Antibody Fv variants against TsaB

The target was TsaB from the Patescibacteria group, the type 1 dimerization subunit of the tRNA (adenosine(37)-N6)-threonylcarbamoyltransferase complex.

Target sequence: MNTILFIDTTSNEIIKVGLIINGEEHSVEQNLDKKKAQALLPLIEKILKEKKLKLQDISGIQVNPGPGSFTGIRVGLTIANTLAFLLKVPLNGKPVGEMIDPIY

Starting Fv, with VH and VL each numbered sequentially: VH: EVQLVESGGGLVQPGRSLRLSCTASGFTFSEAQMSWVRQAPGKGLEWVAEILPKEFFSHTEYAESVKGRFTISRDDSKSIVYLQMNSLRTEDTALYYCTRVHVFVLEGTSFMTLAMDVWGKGTTVTVSS VL: DIQMTQSPSSVSASVGDRVTITCRASQSVGYLLNWYQQKPGKAPKLLIYAASRLQSGVPSRFSGSGSGTDFTLTISSLQPEDFASYFCQQPNAFPVTFGGGTKVEME

Modelled complex:
């Protein structure tokens, strides 16, 4: 089973989180009513629970490095880099331990 | 002054349960990744379980040999990590170490790594008839 | 699982000797490789992380090298306090695994 968590925080207005399960995309969006860092991890937990999955079921992470919202990109990359490393999965196809830098 | 102090080891019969505790001090426990590593008498080191910080949902991972029998948990208000060990077997006999897992960001690179930078002195579990 | 194979399993050496310990991973771990020292009756202590980076407080006679699958820990001039067992460890994949250890004994 191949489950990819994707994260897109490049918009000023929404946070997008999704799962690509065996090539099929399932996503959730949330309007920005609060700090993106505070909203991103709970949203990831929510979509995993909705699909009856756990963090351990994630086989890789994809994050949008930009271009877009400067602050949003930094928050998304920080969480994506850290989470991929702690779960020991590839981020944007890179080997475990390699971080993704922002695109301005 | 970073310290980890394990307790709760002892002699137990196979099939019984035991709960280990590890009391942490000198660092912000709620932000730390913690693990248990064991060492059977005269043997090497075996990773047993780990638990992530609360912000990462206290996510847990286990060695296959203990999965379904052992449960790692944390109480951030008391700065304690636990290892609940059920259905103990003789091969679980070991010195159990509590560890802190530190994230190192490698300056001048786009890389990170993990290492167990703090270890307790261990608590001994003996499972024998 | 990523198996970590250390060699030798033991070595007898004298103070002042150069000691080299190797660790081989069954698949690439990049440079995600740590070394720990364990003195008799004591808990392990982190020596080296990321294959070659010395932990704070570790003497400069210790060095690490390698990447991918082959790694080396070197003690350039063995001291009496270096008499210990040494373990490599990969943090790259679950389960986290250690090498079998290398015991450095005083001759």
């Amino acid at each position: 089973m191949n489950t990819i968590l994707f994260i897109d925080t490049t918009s000023n207005e929404i946070i997008k989180v999704g799962l690509i399960i065996n090539g099929e995309e399932h996503s959730v969006e949330q309007n920005l009513d609060k700090k993106k860092a505070q909203a991103l991890l709970p949203l990831i937990e929510k979509i995993l629970k909705e699909k009856k999955l756990k963090l351990q079921d994630i086989s890789g992470i994809q994050v949008n490095p930009g271009p877009g919202s400067f602050t949003g990109i930094r928050v998304g990359l920080t969480i994506a880099n850290t989470l991929a490393f702690l779960l020991k999965v590839p981020l944007n196809g890179k080997p475990v331990g390699e971080m993704i830098d922002p695109i301005y | 002054e970073v310290q980890l102090v394990e307790s709760g080891g002892g002699l137990v019969q196979p099939g019984r349960s035991l709960r280990l505790s590890c009391t942490a001090s000198g660092f912000t426990f709620s932000e730390a990744q913690m693990s248990w590593v064991r060492q059977a008498p005269g043997k090497g080191l075996e990773w047993v379980a780990e638990i992530l910080p609360k912000e990462f949902f206290s996510h847990t991972e286990y060695a296959e040999s203990v999965k379904g029998r052992f449960t790692i948990s944390r109480d951030d208000s008391k700065s304690i990590v636990y290892l609940q060990m059920n259905s103990l077997r003789t091969e679980d006999t070991a010195l159990y170490y509590c560890t802190r897992v530190h994230v190192f960001v490698l300056e001048g690179t786009s890389f990170m790594t993990l290492a167990m930078d703090v270890w307790g002195k261990g608590t001994t579990v003996t499972v024998s008839s | 699982d990523i198996q970590m194979t250390q060699s030798p399993s033991s070595v007898s050496a004298s103070v002042g000797d150069r000691v080299t310990i190797t660790c081989r991973a069954s698949q690439s771990v990049g440079y995600l490789l740590n070394w720990y020292q364990q003195k008799p009756g004591k808990a392990p202590k982190l020596l080296i992380y990321a294959a070659s980076r010395l932990q704070s407080g570790v003497p400069s006679r210790f060095s690490g090298s390698g990447s991918g699958t082959d790694f080396t820990l070197t003690i350039s001039s063995l001291q009496p306090e270096d008499f210990a067992s040494y373990f490599c460890q990969q943090p790259n994949a679950f389960p986290v695994t250690f090498g079998g250890g290398t015991k450095v004994e005083m001759e």

All structures and outcomes here were predicted by computer, and none was tested by experiment.

The first variant, VH Phe56Asn, was computed to be unfavorable. In the parent sequence, this CDR-H2 phenylalanine lay against target Leu41, Thr82, Leu83 and Leu86, a largely nonpolar patch on helices. With asparagine, the antibody could not be placed with confidence. A small polar amide was probably a poor replacement for a ring among leucines.

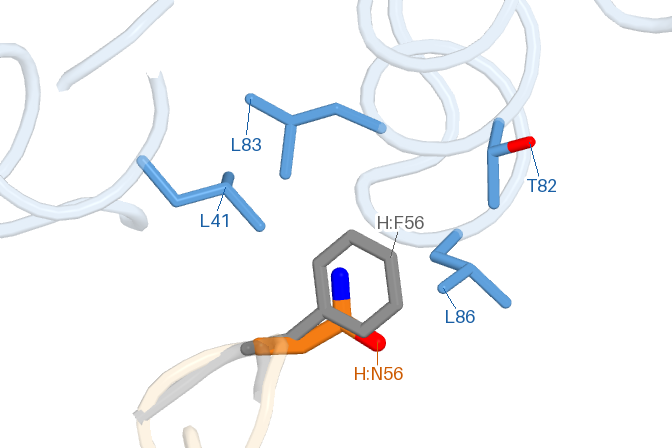
VH Phe56Asn laid onto the earlier pose, with the old side chain gray, the new one orange, and target Leu41, Thr82, Leu83 and Leu86 blue. The close-ups each come from a single predicted structure, whose polar contacts are dashed; the description keeps to bonds found in a majority of the models.

VL Phe94Tyr gave a predicted loss. The phenylalanine, in CDR-L3, had rested on target Leu87 and Lys88, and the variant had no reliable binding geometry. Tyrosine adds only a hydroxyl, so the site may have lacked either the room or a partner for a polar group.

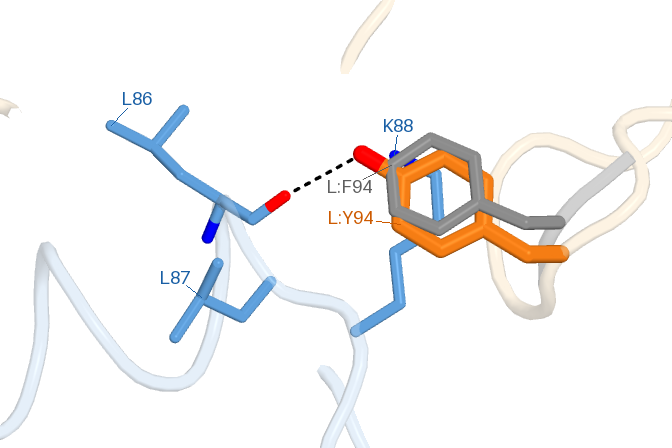
VL Phe94Tyr with target Leu86, Leu87 and Lys88.

In CDR-H2, VH His59Phe was computed to be unfavorable. Histidine had contacted target Leu55 and Gln56, whereas the phenylalanine complex was too uncertain to interpret. Perhaps the smaller, more polar ring was better suited to a spot beside a glutamine.

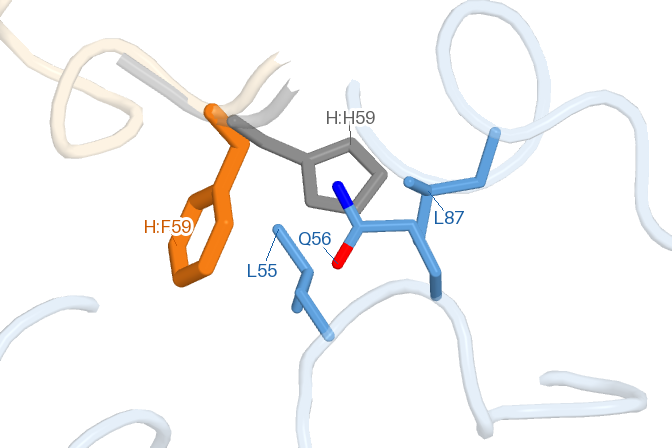
VH His59Phe beside target Leu55, Gln56 and Leu87.

A predicted loss followed from VH Phe57His. This CDR-H2 ring had lain against target Leu41, Glu45 and Leu55, and no dependable arrangement emerged after the substitution. Histidine presumably covered the nonpolar surface less well. The starting Fv remained the parent sequence.

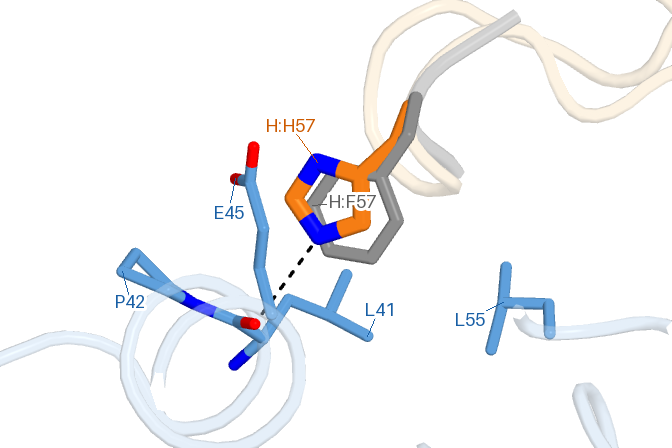
VH Phe57His with target Leu41, Pro42, Glu45 and Leu55.

VH Phe111Lys, in CDR-H3, produced a predicted gain and was carried forward. Phenylalanine had leaned on target Glu98, while lysine only grazed target Gly97 and Met99. Elsewhere, VH Glu55 came into contact with target Leu41. A flexible side chain may have been easier to accommodate by this acidic loop than an aromatic ring, but no salt bridge appeared, so the gain could not be assigned to charge pairing.

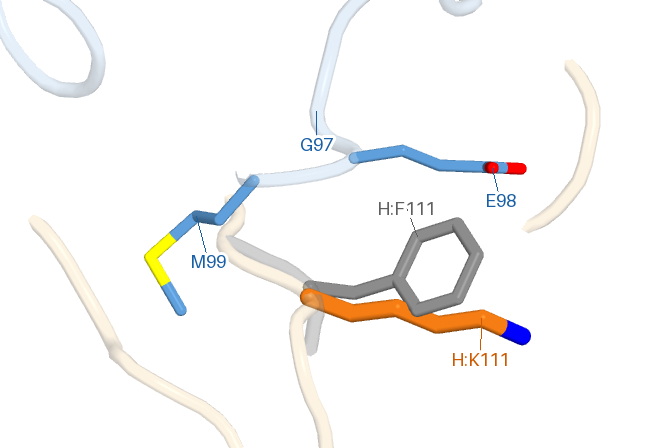
VH Phe111Lys near target Gly97, Glu98 and Met99.

On the new parent sequence, VH Leu114Phe was computed to be strongly unfavorable. The CDR-H3 leucine had fitted against target Phe85 and Leu86, and with phenylalanine the antibody had no convincing placement. The likely difficulty was a larger, more rigid group crowding the target helix.

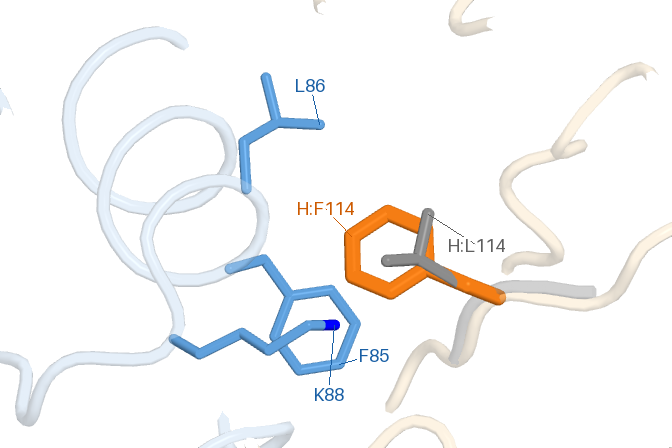
VH Leu114Phe with target Phe85, Leu86 and Lys88.

VL Phe94Asp brought a large predicted loss. In the parent sequence the ring lay on target Lys88, and one might have expected aspartate to pair with that lysine, yet no trustworthy complex resulted. Lysine also has a long hydrocarbon stem on which a ring can rest. Together with the tyrosine result, this suggested a preference for a purely nonpolar ring.

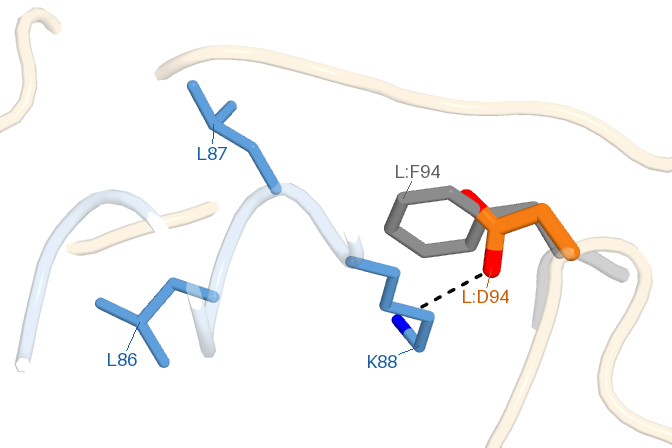
VL Phe94Asp beside target Leu86, Leu87 and Lys88.

The CDR-H1 substitution VH Gln33Trp was computed to be highly unfavorable. Glutamine had only brushed target Leu86, and tryptophan left the binding mode unresolved. A light contact need not mean spare room, and the bulky indole may have disturbed the neighboring antibody loops.

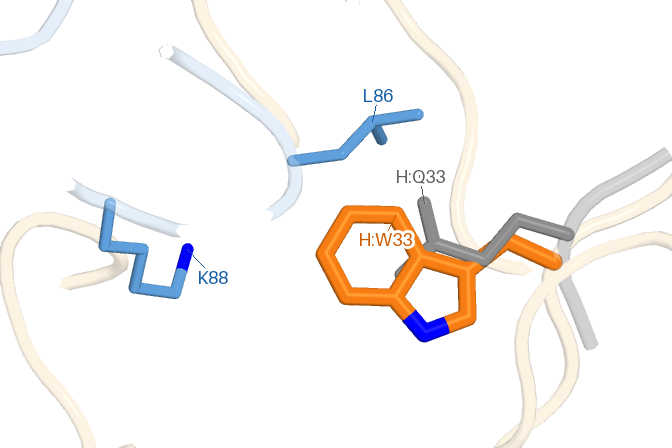
VH Gln33Trp with target Leu86 and Lys88.

VH Thr113Ala, in CDR-H3, brought a large predicted gain and joined Lys111 in the parent sequence. Threonine and alanine each made only glancing contact with target Phe85. Meanwhile, VH Glu55 drew away from target Leu41, and VH Leu114 from target Leu86. These contacts did not explain the gain, although a smaller residue might have let the loop settle more comfortably.

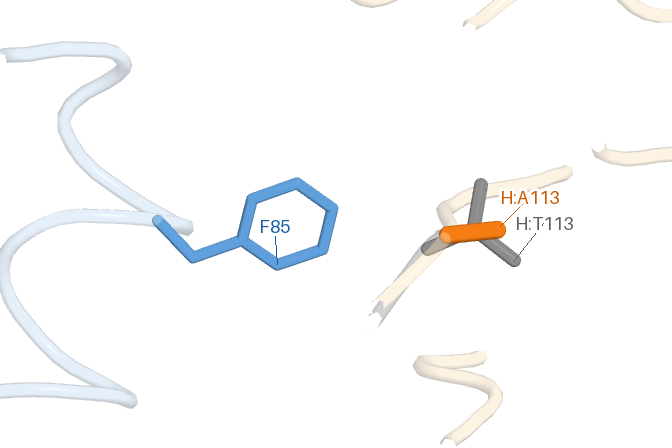
VH Thr113Ala near target Phe85.

At the adjacent position, VH Leu114Ala was computed to be favorable, and it too was kept. Alanine sat against target Phe85, as leucine had, so a methyl group was enough to preserve that contact. Given the large loss with phenylalanine, a reasonable inference was that this part of CDR-H3 met the helix best with little bulk.

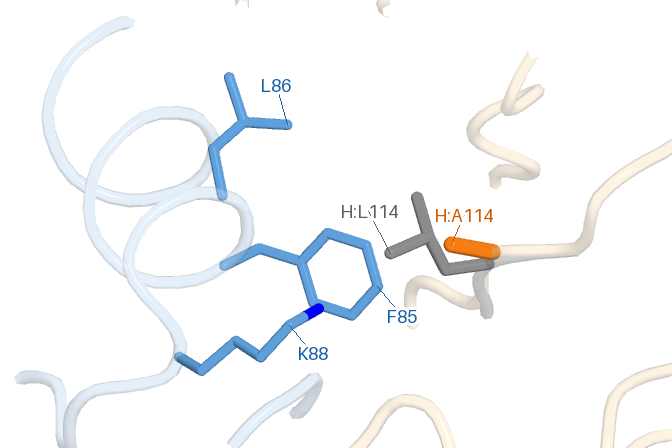
VH Leu114Ala with target Phe85, Leu86 and Lys88.

VH Phe57His, now made in the parent sequence carrying those three CDR-H3 substitutions, again gave a predicted loss. Phenylalanine had contacted both target Leu41 and Glu45. Histidine stayed against Glu45 and formed a hydrogen bond to it, but gave up Leu41. The new bond, which must compete with water, apparently did not repay the lost hydrophobic contact.

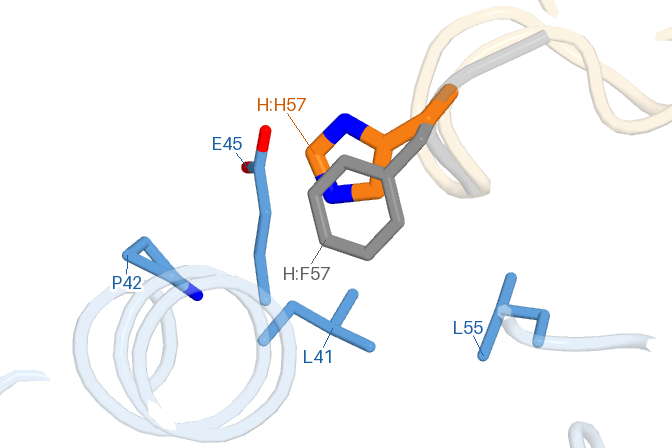
VH Phe57His beside target Leu41, Pro42, Glu45 and Leu55.

On the same parent sequence, VH Phe56Asn was computed to be strongly unfavorable. The ring's contacts with target Leu41, Thr82, Leu83 and Leu86 disappeared, and asparagine merely skimmed target Thr78. The antibody shifted on the target, and VH Ser110 lost its packing against target Met99. This suggested that VH Phe56 was an anchor, helping to position other parts of the interface.

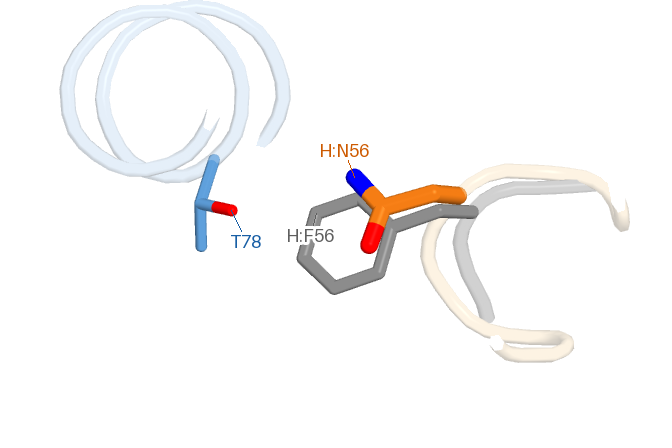
VH Phe56Asn near target Thr78, with the old binder laid onto the new pose.

For VH Met112Thr, the result was a predicted loss. This CDR-H3 methionine had lain against target Phe85 and Met99 while its backbone hydrogen-bonded to that of target Gly97. Threonine retained all of these and added a hydrogen bond to the Gly97 backbone, so the contacts alone did not account for the outcome. Possibly the long, nonpolar methionine filled the space better than a short, branched, polar residue.

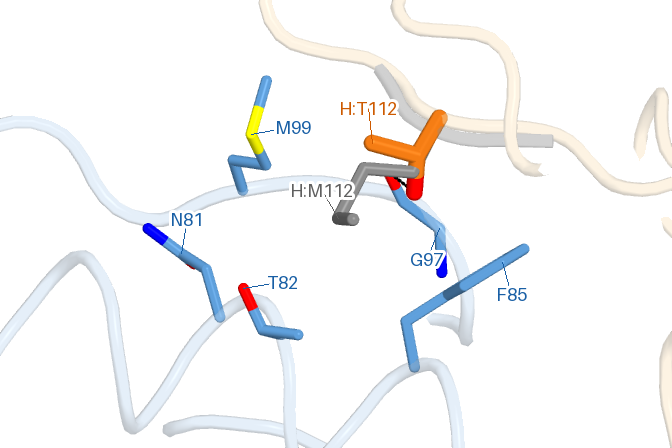
VH Met112Thr with target Asn81, Thr82, Phe85, Gly97 and Met99.

VH Lys111Leu was computed to be roughly neutral, and lysine stayed. Leucine rested on target Glu98, in place of lysine's faint contacts with target Gly97 and Met99. Because an uncharged residue did about as well, the earlier gain here probably owed more to removing phenylalanine than to adding a positive charge.

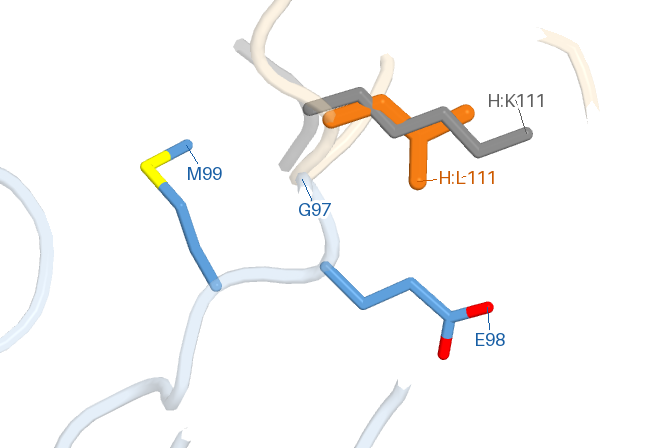
VH Lys111Leu near target Gly97, Glu98 and Met99.

VH Glu55Leu, in CDR-H2, made essentially no predicted difference and was not kept. Glutamate had scarcely reached target Leu41, whereas leucine settled against it. That added hydrophobic contact brought no evident benefit, perhaps because it lay at the rim of a patch already covered by VH Phe56 and Phe57.

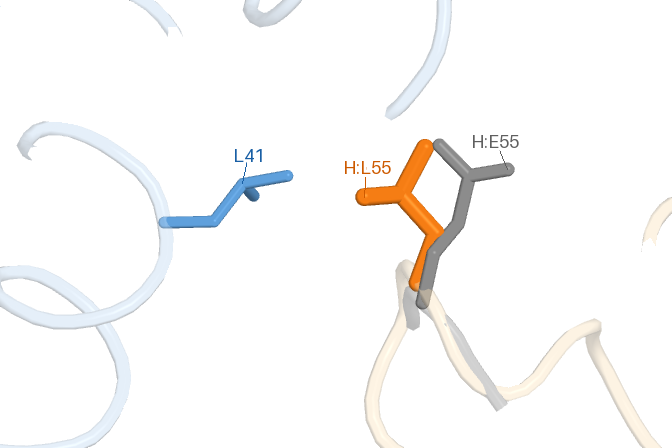
VH Glu55Leu beside target Leu41.

VH Ala113Leu was computed to be unfavorable. Leucine, like alanine, made only marginal contact with target Phe85, so its extra bulk added no packing there. With both threonine and leucine behind alanine, the preference seemed to be for small size, possibly because of the shape of the loop itself.

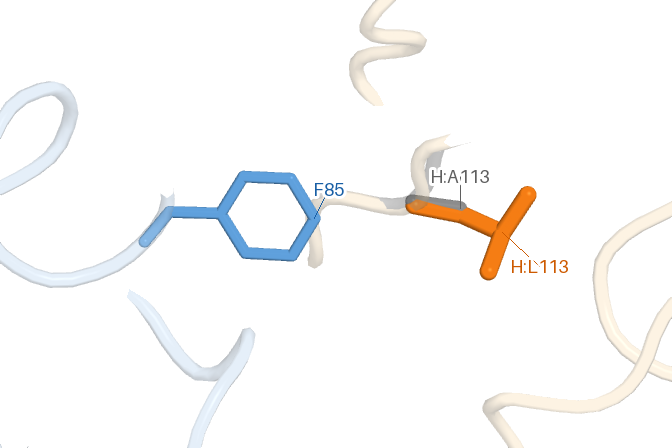
VH Ala113Leu with target Phe85.

The best design overall was VH Phe111Lys+Thr113Ala+Leu114Ala, with VL unchanged. It showed a large predicted gain over the starting Fv, and its interface was modelled with confidence.

Its sequence was: VH: EVQLVESGGGLVQPGRSLRLSCTASGFTFSEAQMSWVRQAPGKGLEWVAEILPKEFFSHTEYAESVKGRFTISRDDSKSIVYLQMNSLRTEDTALYYCTRVHVFVLEGTSKMAAAMDVWGKGTTVTVSS VL: DIQMTQSPSSVSASVGDRVTITCRASQSVGYLLNWYQQKPGKAPKLLIYAASRLQSGVPSRFSGSGSGTDFTLTISSLQPEDFASYFCQQPNAFPVTFGGGTKVEME

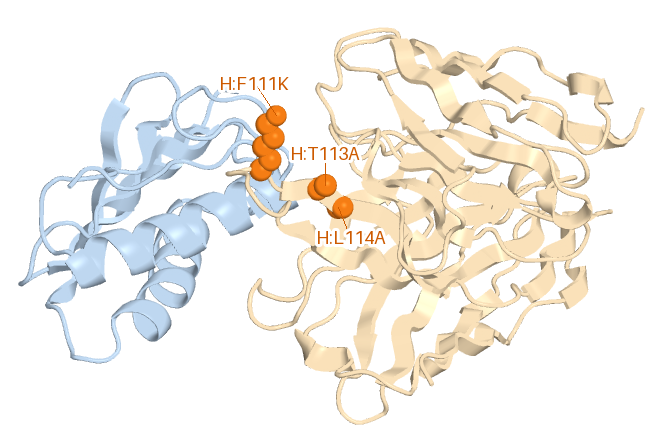
The whole final complex, with the target pale blue, the binder pale orange, and the side chains that differ from the start as orange spheres.

Taken together, the predictions favored a binder that covered the target's nonpolar helical surface with phenylalanine rings. VH Phe56 lay on target Leu41, Thr82, Leu83 and Leu86, VH Phe57 on target Leu41 and Glu45, and VL Phe94 on target Leu87 and Lys88. Beside target Leu55 and Gln56, however, VH His59 was preferred to phenylalanine. Around target Phe85, the predictions favored the long, nonpolar VH Met112 followed by small residues, VH Ala113 and Ala114.

The modelled interface also included hydrogen bonds to target loops, from VH Ser110 to Met99 and Asp101, from VH Met112 and VL Tyr31 to Gly97, and from VL Pro91 to Lys88. VH Leu52 covered target Leu86, and VH Val103 and VL Leu32 met target Phe85, although none of those three was varied. There was some freedom at the edges, where leucine served about as well as VH Lys111 or VH Glu55.

The predictions argued against polar or charged replacements for the three phenylalanines, against large aromatic residues at VH positions 33, 111 and 114, and against added bulk at VH position 113. They also disfavored trading a nonpolar side chain for an extra hydrogen bond, which gave a predicted loss at both VH Phe57 and VH Met112.